# A minibinder at the strand edge of an acyl-CoA thioester hydrolase

The starting design is a 67-residue minibinder that pairs its first strand with a strand of its target, an acyl-CoA thioester hydrolase from Euryarchaeota, and rests its first helix alongside.

Target sequence: MYKNTIIPQFSDLDGLRHVNNNIIGRWFEFGRNELFKFFTPNLEVNHKTWKLIMLKSEYDFLDQIYYGQDVEILTYILHIGNTSFIIGNEAWQDGKLKAKGKAVIVHYDYIEECKMPIPEDIKNELSKHLIKEEDIGKIYKANVE

Starting design: SHYRRVPVESVPEEVQIMLRRAFRAFAGSGGQPASQIINTKDRDGQPYRATMPRRRGRAVMEVDAVN

This is the structural model for those sequences.
């Protein structure tokens, strides 16, 4: 599991109130890059090297995030299939779960237009970050208490 | 909770604006998802579930709410 500390910036705010929800999505995107590096170490993007499709994403905006307090972003794996895997994200502020995300990622050949098996060495790296779906929302508090 | 399709016009305007902004922000990325689901709440805690399917080549927001 990866953990990042994000400091909300003044420009992230929606009308001097709370952090704009699309900024939370960018924080989750930043967290996912560490997992993508197993496939493309330099994150080079072209049809020869980039072999990932985000098939589906889901965001839960549960509570507002505010300026002046740090945000903890969690990134982990929920599922590893033959050609796909599921990334989970969480945003925590002031000991409360503020947002969740899921993204279905497919290993994909853009030239042949087909799914590809995930290499076993990459599956082994991904598995180090695997959590149970029942543990969503529970890992952060368990580590602080 | 049971989600039912509602007219977008019946959704509080602040929620409509937030949803459209979020979908727009994500649509321009190089790793375009085939579909997106956004779950959110209004000020009173009423939950909404939104998607942005393509209808006849256009992205059209659809919103479900809980009674």
């Amino acid at each position: 599991m990866y953990k990042n500390t994000i400091i909300p910036q003044f420009s992230d705010l929606d009308g001097l109130r709370h952090v704009n929800n699309n900024i939370i999505g960018r924080w989750f995107e930043f967290g996912r890059n560490e997992l993508f590096k197993f496939f493309t170490p330099n994150l080079e993007v072209n049809h020869k090297t980039w072999k990932l499709i985000m098939l589906k994403s889901e965001y839960d905006f549960l509570d507002q995030i505010y300026y002046g307090q740090d945000v903890e972003i969690l990134t982990y794996i929920l599922h590893i299939g033959n050609t796909s895997f599921i990334i989970g994200n969480e945003a925590w502020q002031d000991g409360k779960l503020k947002a969740k995300g899921k993204a279905v990622i497919v290993h994909y050949d853009y030239i042949e237009e087909c799914k590809m098996p995930i290499p076993e060495d990459i599956k082994n790296e991904l598995s180090k970050h695997l959590i149970k779906e029942e543990d969503i929302g529970k890992i952060y508090k368990a580590n602080v208490e | 909770s049971h989600y039912r399709r509602v007219p977008v016009e019946s959704v509080p305007e602040e929620v409509q604006i937030m949803l459209r902004r979020a979908f727009r922000a994500f649509a321009g990325s190089g790793g375009q998802p085939a579909s997106q689901i956004i779950n959110t709440k209004d000020r009173d805690g009423q939950p909404y579930r939104a998607t942005m399917p393509r209808r006849r080549g256009r992205a059209v927001m659809e919103v479900d709410a809980v009674n």

Binder residues 34 to 39 form backbone hydrogen bonds with target Leu55, Ser57, Tyr59 and Phe61, while the helix meets target Asp14, Asn21 and Asn22. All structures and effects on binding are computed predictions, not measurements. Each mutant is built from, and compared with, the best binder so far, called the reference.

## Lysine 41 to arginine

Binder Lys41, on the pairing strand, grazes target Phe61 and Leu62. The mutant scores level with the reference and is set aside. Arginine keeps the charge and the same faint contacts.

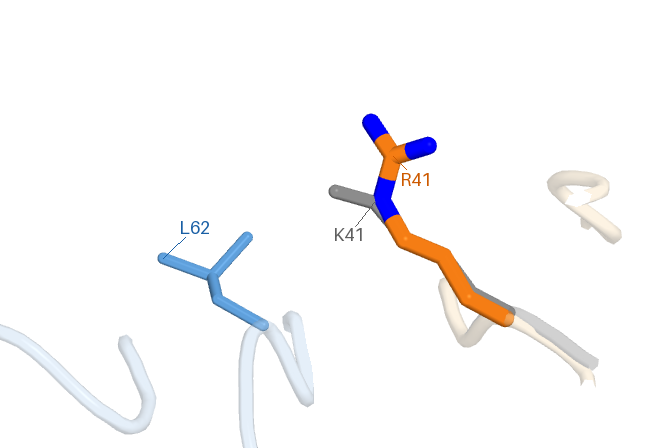
Lysine 41 to arginine beside target Leu62, with the old side chain gray, the new one orange and the target blue. These views use one predicted model apiece and draw its polar contacts as dashes; a bond that most other predictions lack is treated as absent in the text.

## Phenylalanine 26 to tyrosine, threonine 40 to serine

The binder's helical Phe26 lies against target Asn22, Gly25 and Tyr59; its strand residue Thr40 brushes target Asn21 and Phe61. The pair is predicted to destabilize the complex. Tyrosine instead hydrogen-bonds to the target's Met54 backbone, and serine meets target Phe61. Losing the original ring packing may outweigh these gains.

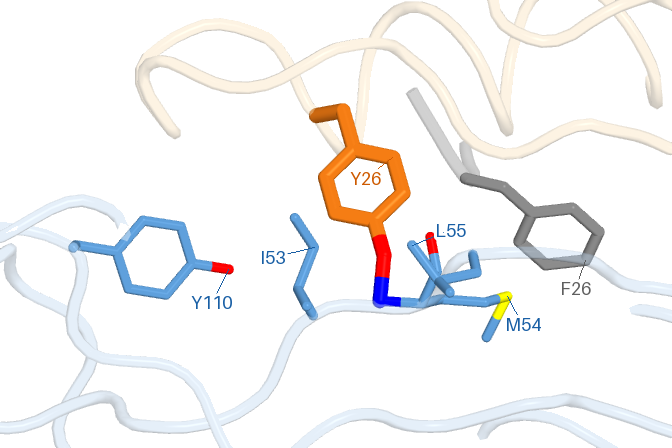
Phenylalanine 26 to tyrosine near target Ile53, Met54, Leu55 and Tyr110, with the old binder overlaid on the new pose.

## Glutamine 36 to threonine

In the binder's strand, Gln36 only skims target Ser57. The predicted effect is positive, and this mutant becomes the reference. Threonine hydrogen-bonds to target Ser57 and leans on Tyr59. Its short, branched side chain probably suits both the strand and the available space.

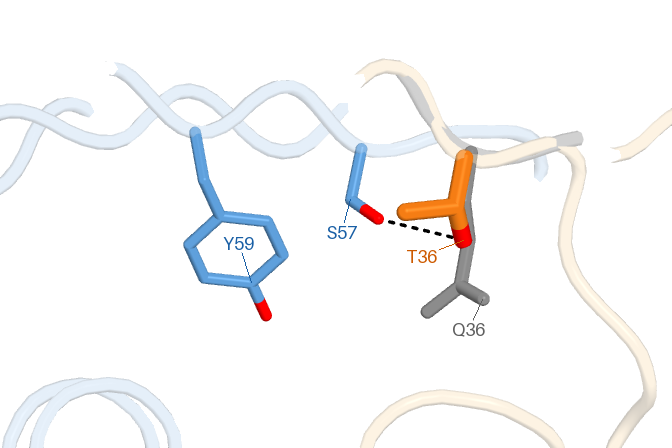
Glutamine 36 to threonine, with target Ser57 and Tyr59.

## Methionine 18 to glutamine, threonine 40 to tyrosine

From the binder helix, Met18 contacts target Asn21 and Phe61; binder Thr40 grazes the latter. This mutant underperforms in silico. Both replacements make only glancing contact, so methionine's lost packing seems to go uncompensated.

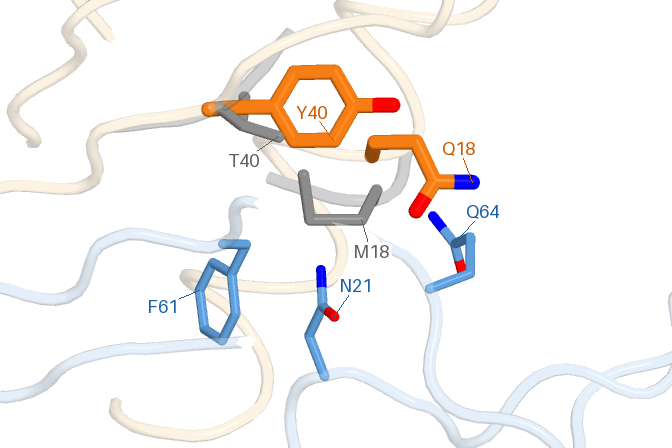
Methionine 18 to glutamine and threonine 40 to tyrosine, with target Asn21, Phe61 and Gln64.

## Histidine 2 to asparagine, valine 11 to alanine, threonine 40 to tyrosine

Binder loop residues His2 and Val11 have no lasting target contact, and Thr40 skims target Phe61. The mutant scores far below the reference. Tyrosine makes little contact, while binder Arg21 loses its hold on target Asn20 and Asn22. No single mutation can be blamed.

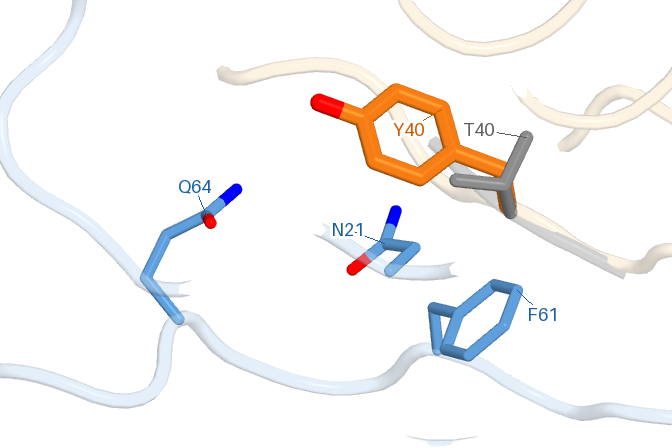
Threonine 40 to tyrosine, with target Asn21, Phe61 and Gln64.

## Isoleucine 17 to arginine, methionine 18 to glutamine

In the binder helix, Ile17 lacks a target partner, while Met18 meets target Asn21 and Phe61. The predicted effect is neutral, and the reference stands. Arginine finds no partner, but glutamine hydrogen-bonds to target Asn21, perhaps offsetting the lost hydrophobic contact.

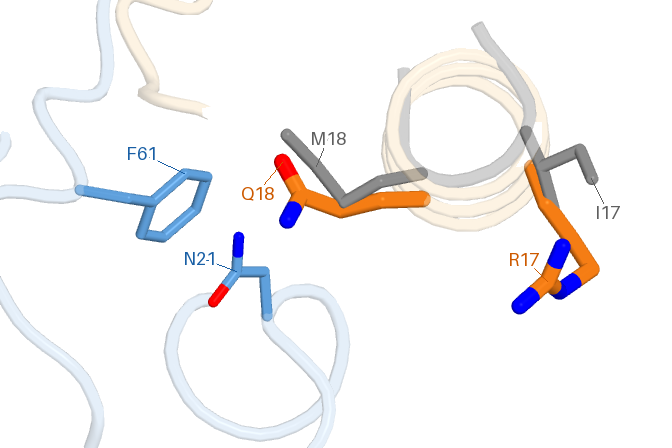
Isoleucine 17 to arginine and methionine 18 to glutamine, with target Asn21 and Phe61.

## Methionine 18 to leucine, asparagine 39 to valine

Binder Met18 touches target Asn21 and Phe61. Binder Asn39 hydrogen-bonds to target Glu58 and Asp60 while pairing its backbone with Tyr59 and Phe61. The predicted effect is strongly negative. No reliable bound arrangement emerges. Valine cannot form side-chain hydrogen bonds, a plausible cause, though leucine may contribute.

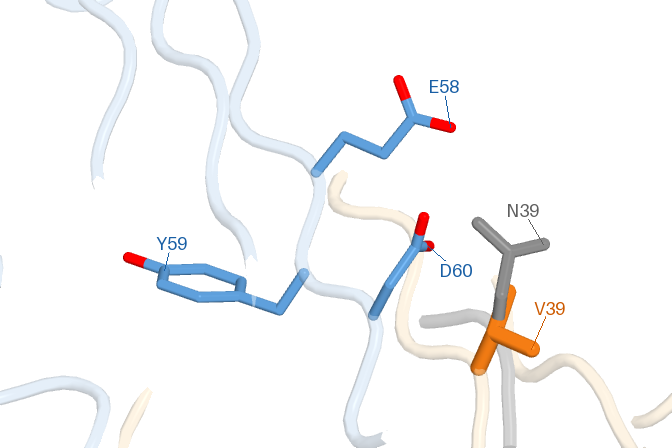
Asparagine 39 to valine, with target Glu58, Tyr59 and Asp60.

## Alanine 34 to phenylalanine, arginine 54 to tyrosine

Binder loop residues Ala34 and Arg54 rest on target Met54 and Leu55, respectively. The mutant is inferior by the score. Phenylalanine covers both target residues, but tyrosine disengages, so the added bulk may not repay the lost contact.

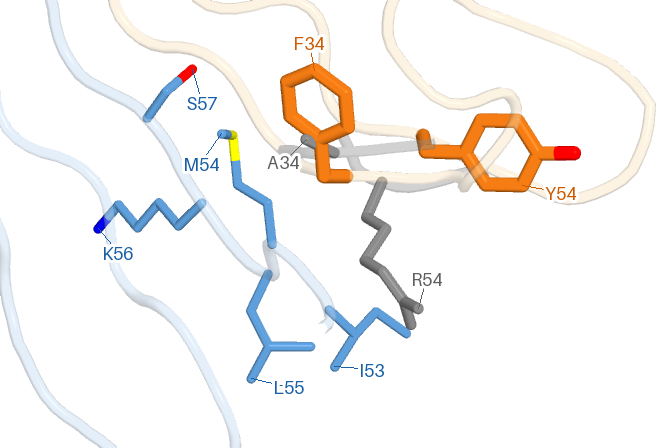
Alanine 34 to phenylalanine and arginine 54 to tyrosine, along target Ile53 to Ser57.

## Glutamate 14 to aspartate, alanine 22 to phenylalanine

On the binder helix, Glu14 has no regular partner and Ala22 just reaches target Asn22. The mutant scores far above the reference and replaces it. Phenylalanine nestles among target Asn21, Asn22, Tyr59 and Phe61, and binder Gln32 gains hydrogen bonds to target Tyr110 and the Met54 backbone. Aspartate remains unengaged, which suggests aromatic packing as the cause, although the mutations are not separated.

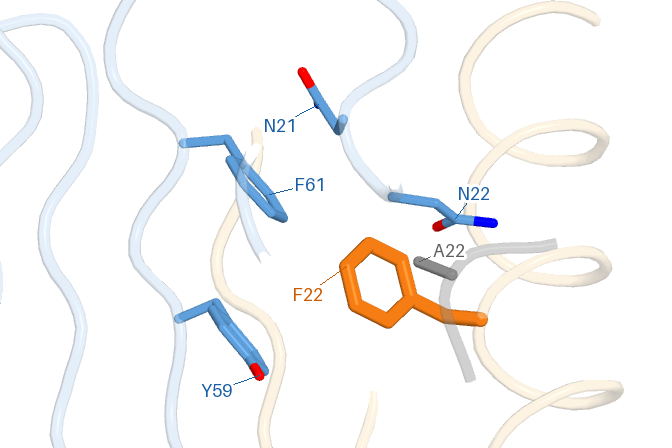
Alanine 22 to phenylalanine, with target Asn21, Asn22, Tyr59 and Phe61.

## Phenylalanine 22 to glutamate, serine 35 to aspartate, arginine 43 to glutamine

Binder Phe22 occupies that partly aromatic patch, Ser35 pairs with target Leu55 and Ser57, and the binder's loop residue Arg43 lies near target Arg17. These mutations are predicted to destabilize the complex greatly. The binder shifts, and glutamate hydrogen-bonds to target Ser57 and Tyr59 but approaches Glu29. Charge repulsion and lost ring packing may both contribute.

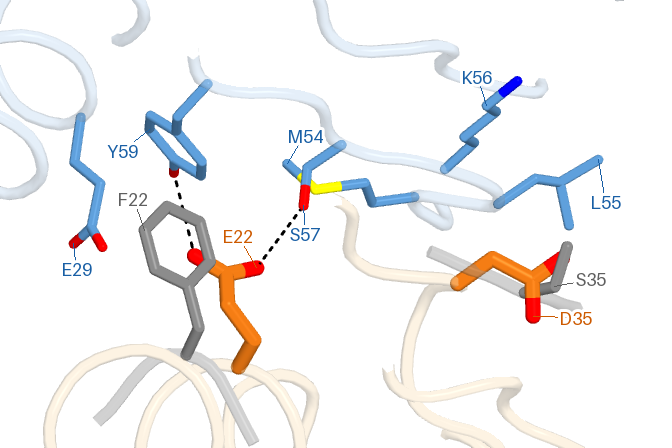
Phenylalanine 22 to glutamate and serine 35 to aspartate near target Glu29, Lys56, Ser57 and Tyr59, with the old binder overlaid on the new pose.

## Glutamine 32 to proline, proline 33 to serine

In the binder loop preceding the strand, Gln32 engages target Ile53, Met54 and Tyr110, and its neighbor Pro33 covers target Met54 and Lys56. The mutant underperforms badly in silico. Both replacements disengage, and binder Ala34 loses its backbone bond to target Leu55, suggesting that the pairing frays.

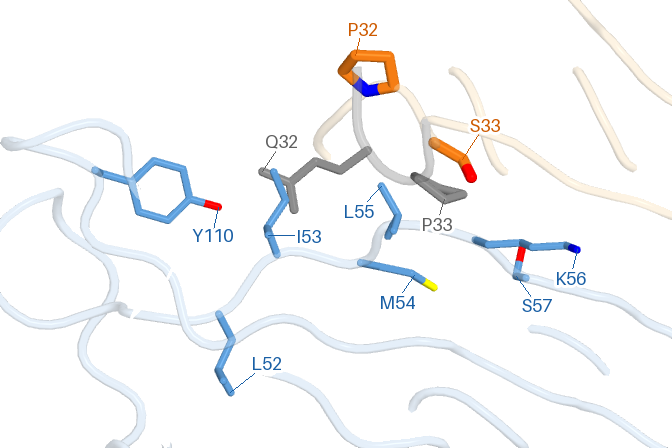
Glutamine 32 to proline and proline 33 to serine, with target Leu52 to Ser57 and Tyr110.

## Threonine 36 to glutamine

Binder Thr36 sits against target Tyr59. Reverting it scores far below the reference. Glutamine merely brushes target Ser57 and Tyr59, and binder Gln32 loses contacts, consistent with threonine seating the strand and adjoining loop.

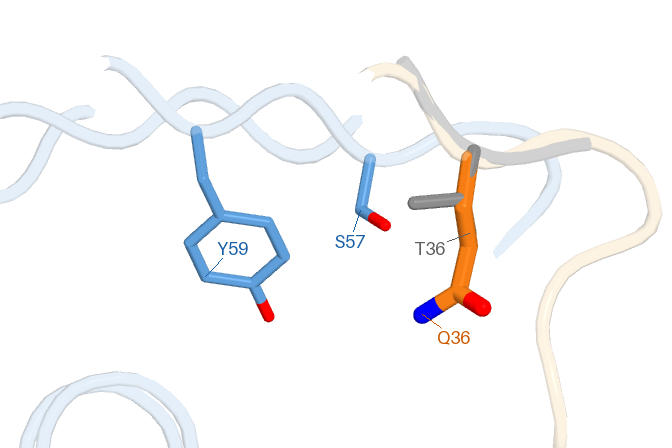
Threonine 36 to glutamine, with target Ser57 and Tyr59.

## Isoleucine 17 to arginine

Binder Ile17 makes no persistent target contact. The mutant is far inferior by the score. Arginine makes none either, while binder Met18 and Gln32 lose contacts. Nothing at the mutated site explains the result.

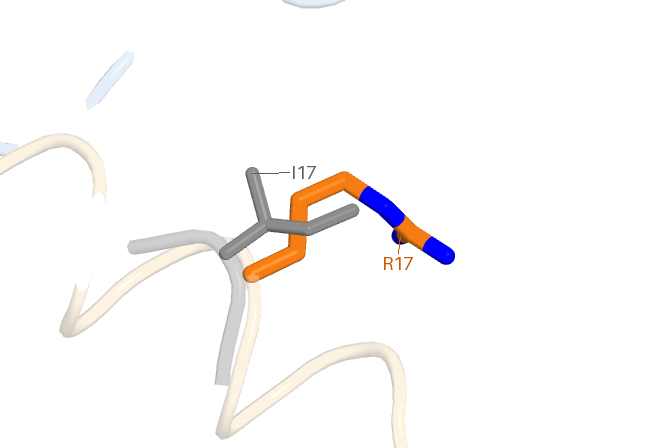
Isoleucine 17 to arginine, with no target residue near enough to draw.

## Glutamine 32 to arginine, proline 33 to leucine, asparagine 39 to glutamine

Binder Gln32 and Pro33 hold the region around target Met54, and binder Asn39 bridges target Glu58 and Asp60. The predicted effect is large and negative. Both new loop residues lose contact, and glutamine keeps the bond to target Asp60 but not Glu58. Both ends of the strand probably suffer.

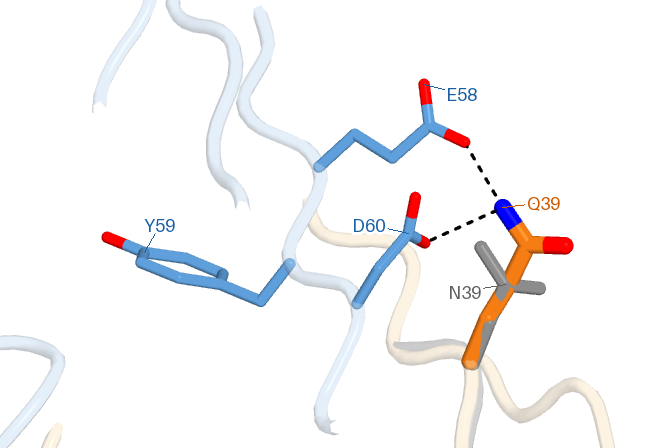
Asparagine 39 to glutamine, with target Glu58, Tyr59 and Asp60.

## Isoleucine 17 to arginine, methionine 18 to glutamine, threonine 40 to tyrosine

Binder Ile17 is unengaged, while Met18 and Thr40 share target Phe61, the methionine also touching target Asn21. This combination outperforms the reference in silico and is carried forward.

Arginine forms a salt bridge with target Asp14, despite the nearby target Arg17. Glutamine hydrogen-bonds to target Asp14, Asn20 and the Asn21 backbone. Tyrosine lies against target Asn21 and Phe61, and binder Lys41 extends the backbone pairing. Tyrosine may take over methionine's packing role while the helix engages the polar loop. Subsets gave no gain, which suggests cooperation, although the pairs were tried on an earlier reference.

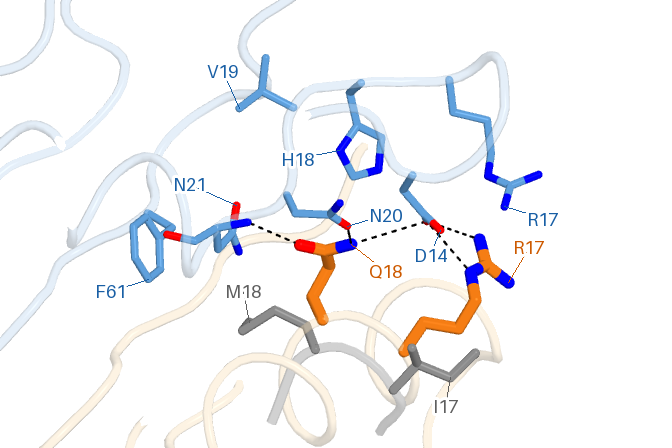
Isoleucine 17 to arginine and methionine 18 to glutamine, with target Asp14, Arg17 to Asn21, and Phe61.

## Phenylalanine 22 to asparagine

Binder Phe22 contacts target Asn21, Asn22, Tyr59 and Phe61. The mutation is predicted to destabilize the complex severely. Asparagine retains only target Phe61, and binder Arg17 loses its salt bridge, so the ring may help position the helix.

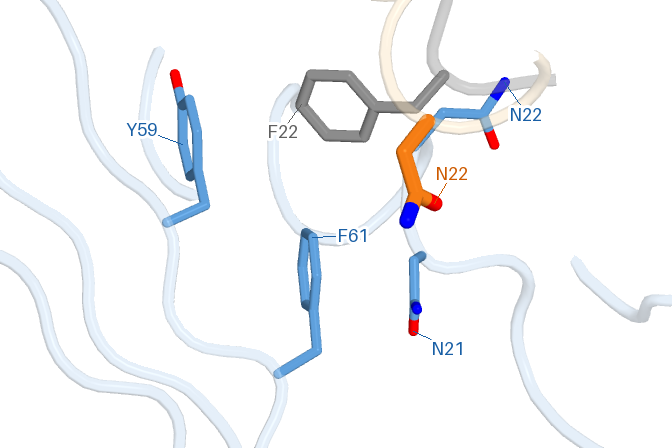
Phenylalanine 22 to asparagine, with target Asn21, Asn22, Tyr59 and Phe61.

## Threonine 36 to glutamine in the current reference

Binder Thr36 now rests on target Ser57 and Tyr59. The reversion again scores far below the reference. Glutamine skims both, and binder Arg17 and Gln18 lose contacts, suggesting that the strand's fit influences the helix.

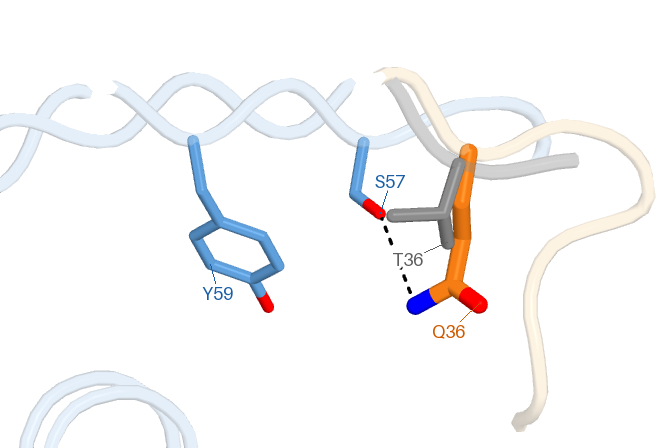
Threonine 36 to glutamine beside target Ser57 and Tyr59.

## Valine 8 to leucine, phenylalanine 22 to asparagine

Binder Val8, in a loop, has no settled target contact, whereas Phe22 spans target Asn21, Asn22, Tyr59 and Phe61. The mutant scores about even with the reference, which is retained. Leucine stays unengaged and asparagine touches lightly, while binder Thr36 gains a hydrogen bond to target Ser57 and binder Ile38 meets target Tyr59. These contacts do not clearly explain why asparagine is tolerated here.

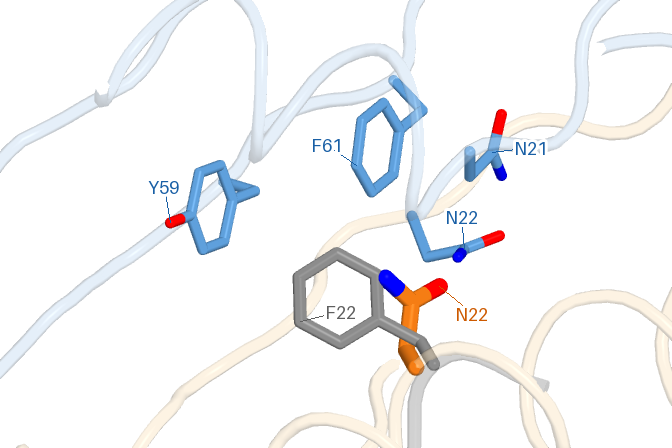
Phenylalanine 22 to asparagine beside target Asn21, Asn22, Tyr59 and Phe61.

## The final design and what the target favors

The best design carries Asp14, Arg17, Gln18, Phe22, Thr36 and Tyr40. It scores far above the start, with a confidently predicted interface.

Final design: SHYRRVPVESVPEDVQRQLRRFFRAFAGSGGQPASTIINYKDRDGQPYRATMPRRRGRAVMEVDAVN

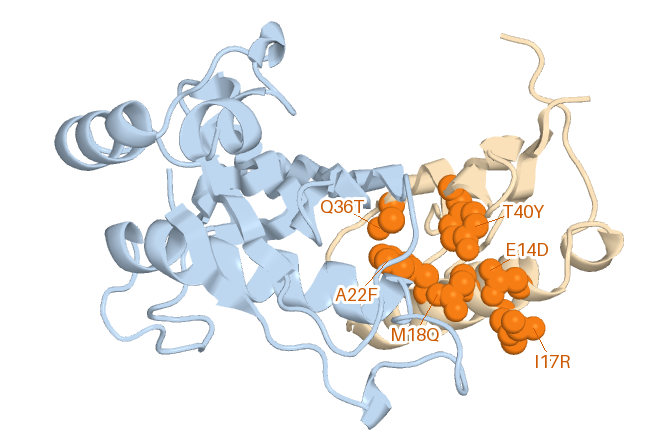
The final complex, with the target pale blue, the binder pale orange and side chains that differ from the start as orange spheres.

The predictions favor a binder strand paired along target Leu55 to Phe61, with compact threonine at binder position 36, the best-isolated preference. They also favor keeping binder Gln32 and Pro33 near target Met54, and binder Asn39 hydrogen-bonded to target Glu58 and Asp60, though that evidence comes from combined mutations.

On the binder helix, they favor an aromatic ring at 22 against target Tyr59 and Phe61. A positive charge at binder position 17 and an amide at 18 suit the target loop from Asp14 to Asn20 when introduced together with binder Tyr40.

The predictions disfavor glutamine at binder position 36, arginine at 17 alone, and combinations that detach the loop at 32 and 33 or place an acid near target Glu29. Asparagine at binder position 22 is risky, being tolerated only alongside leucine at 8.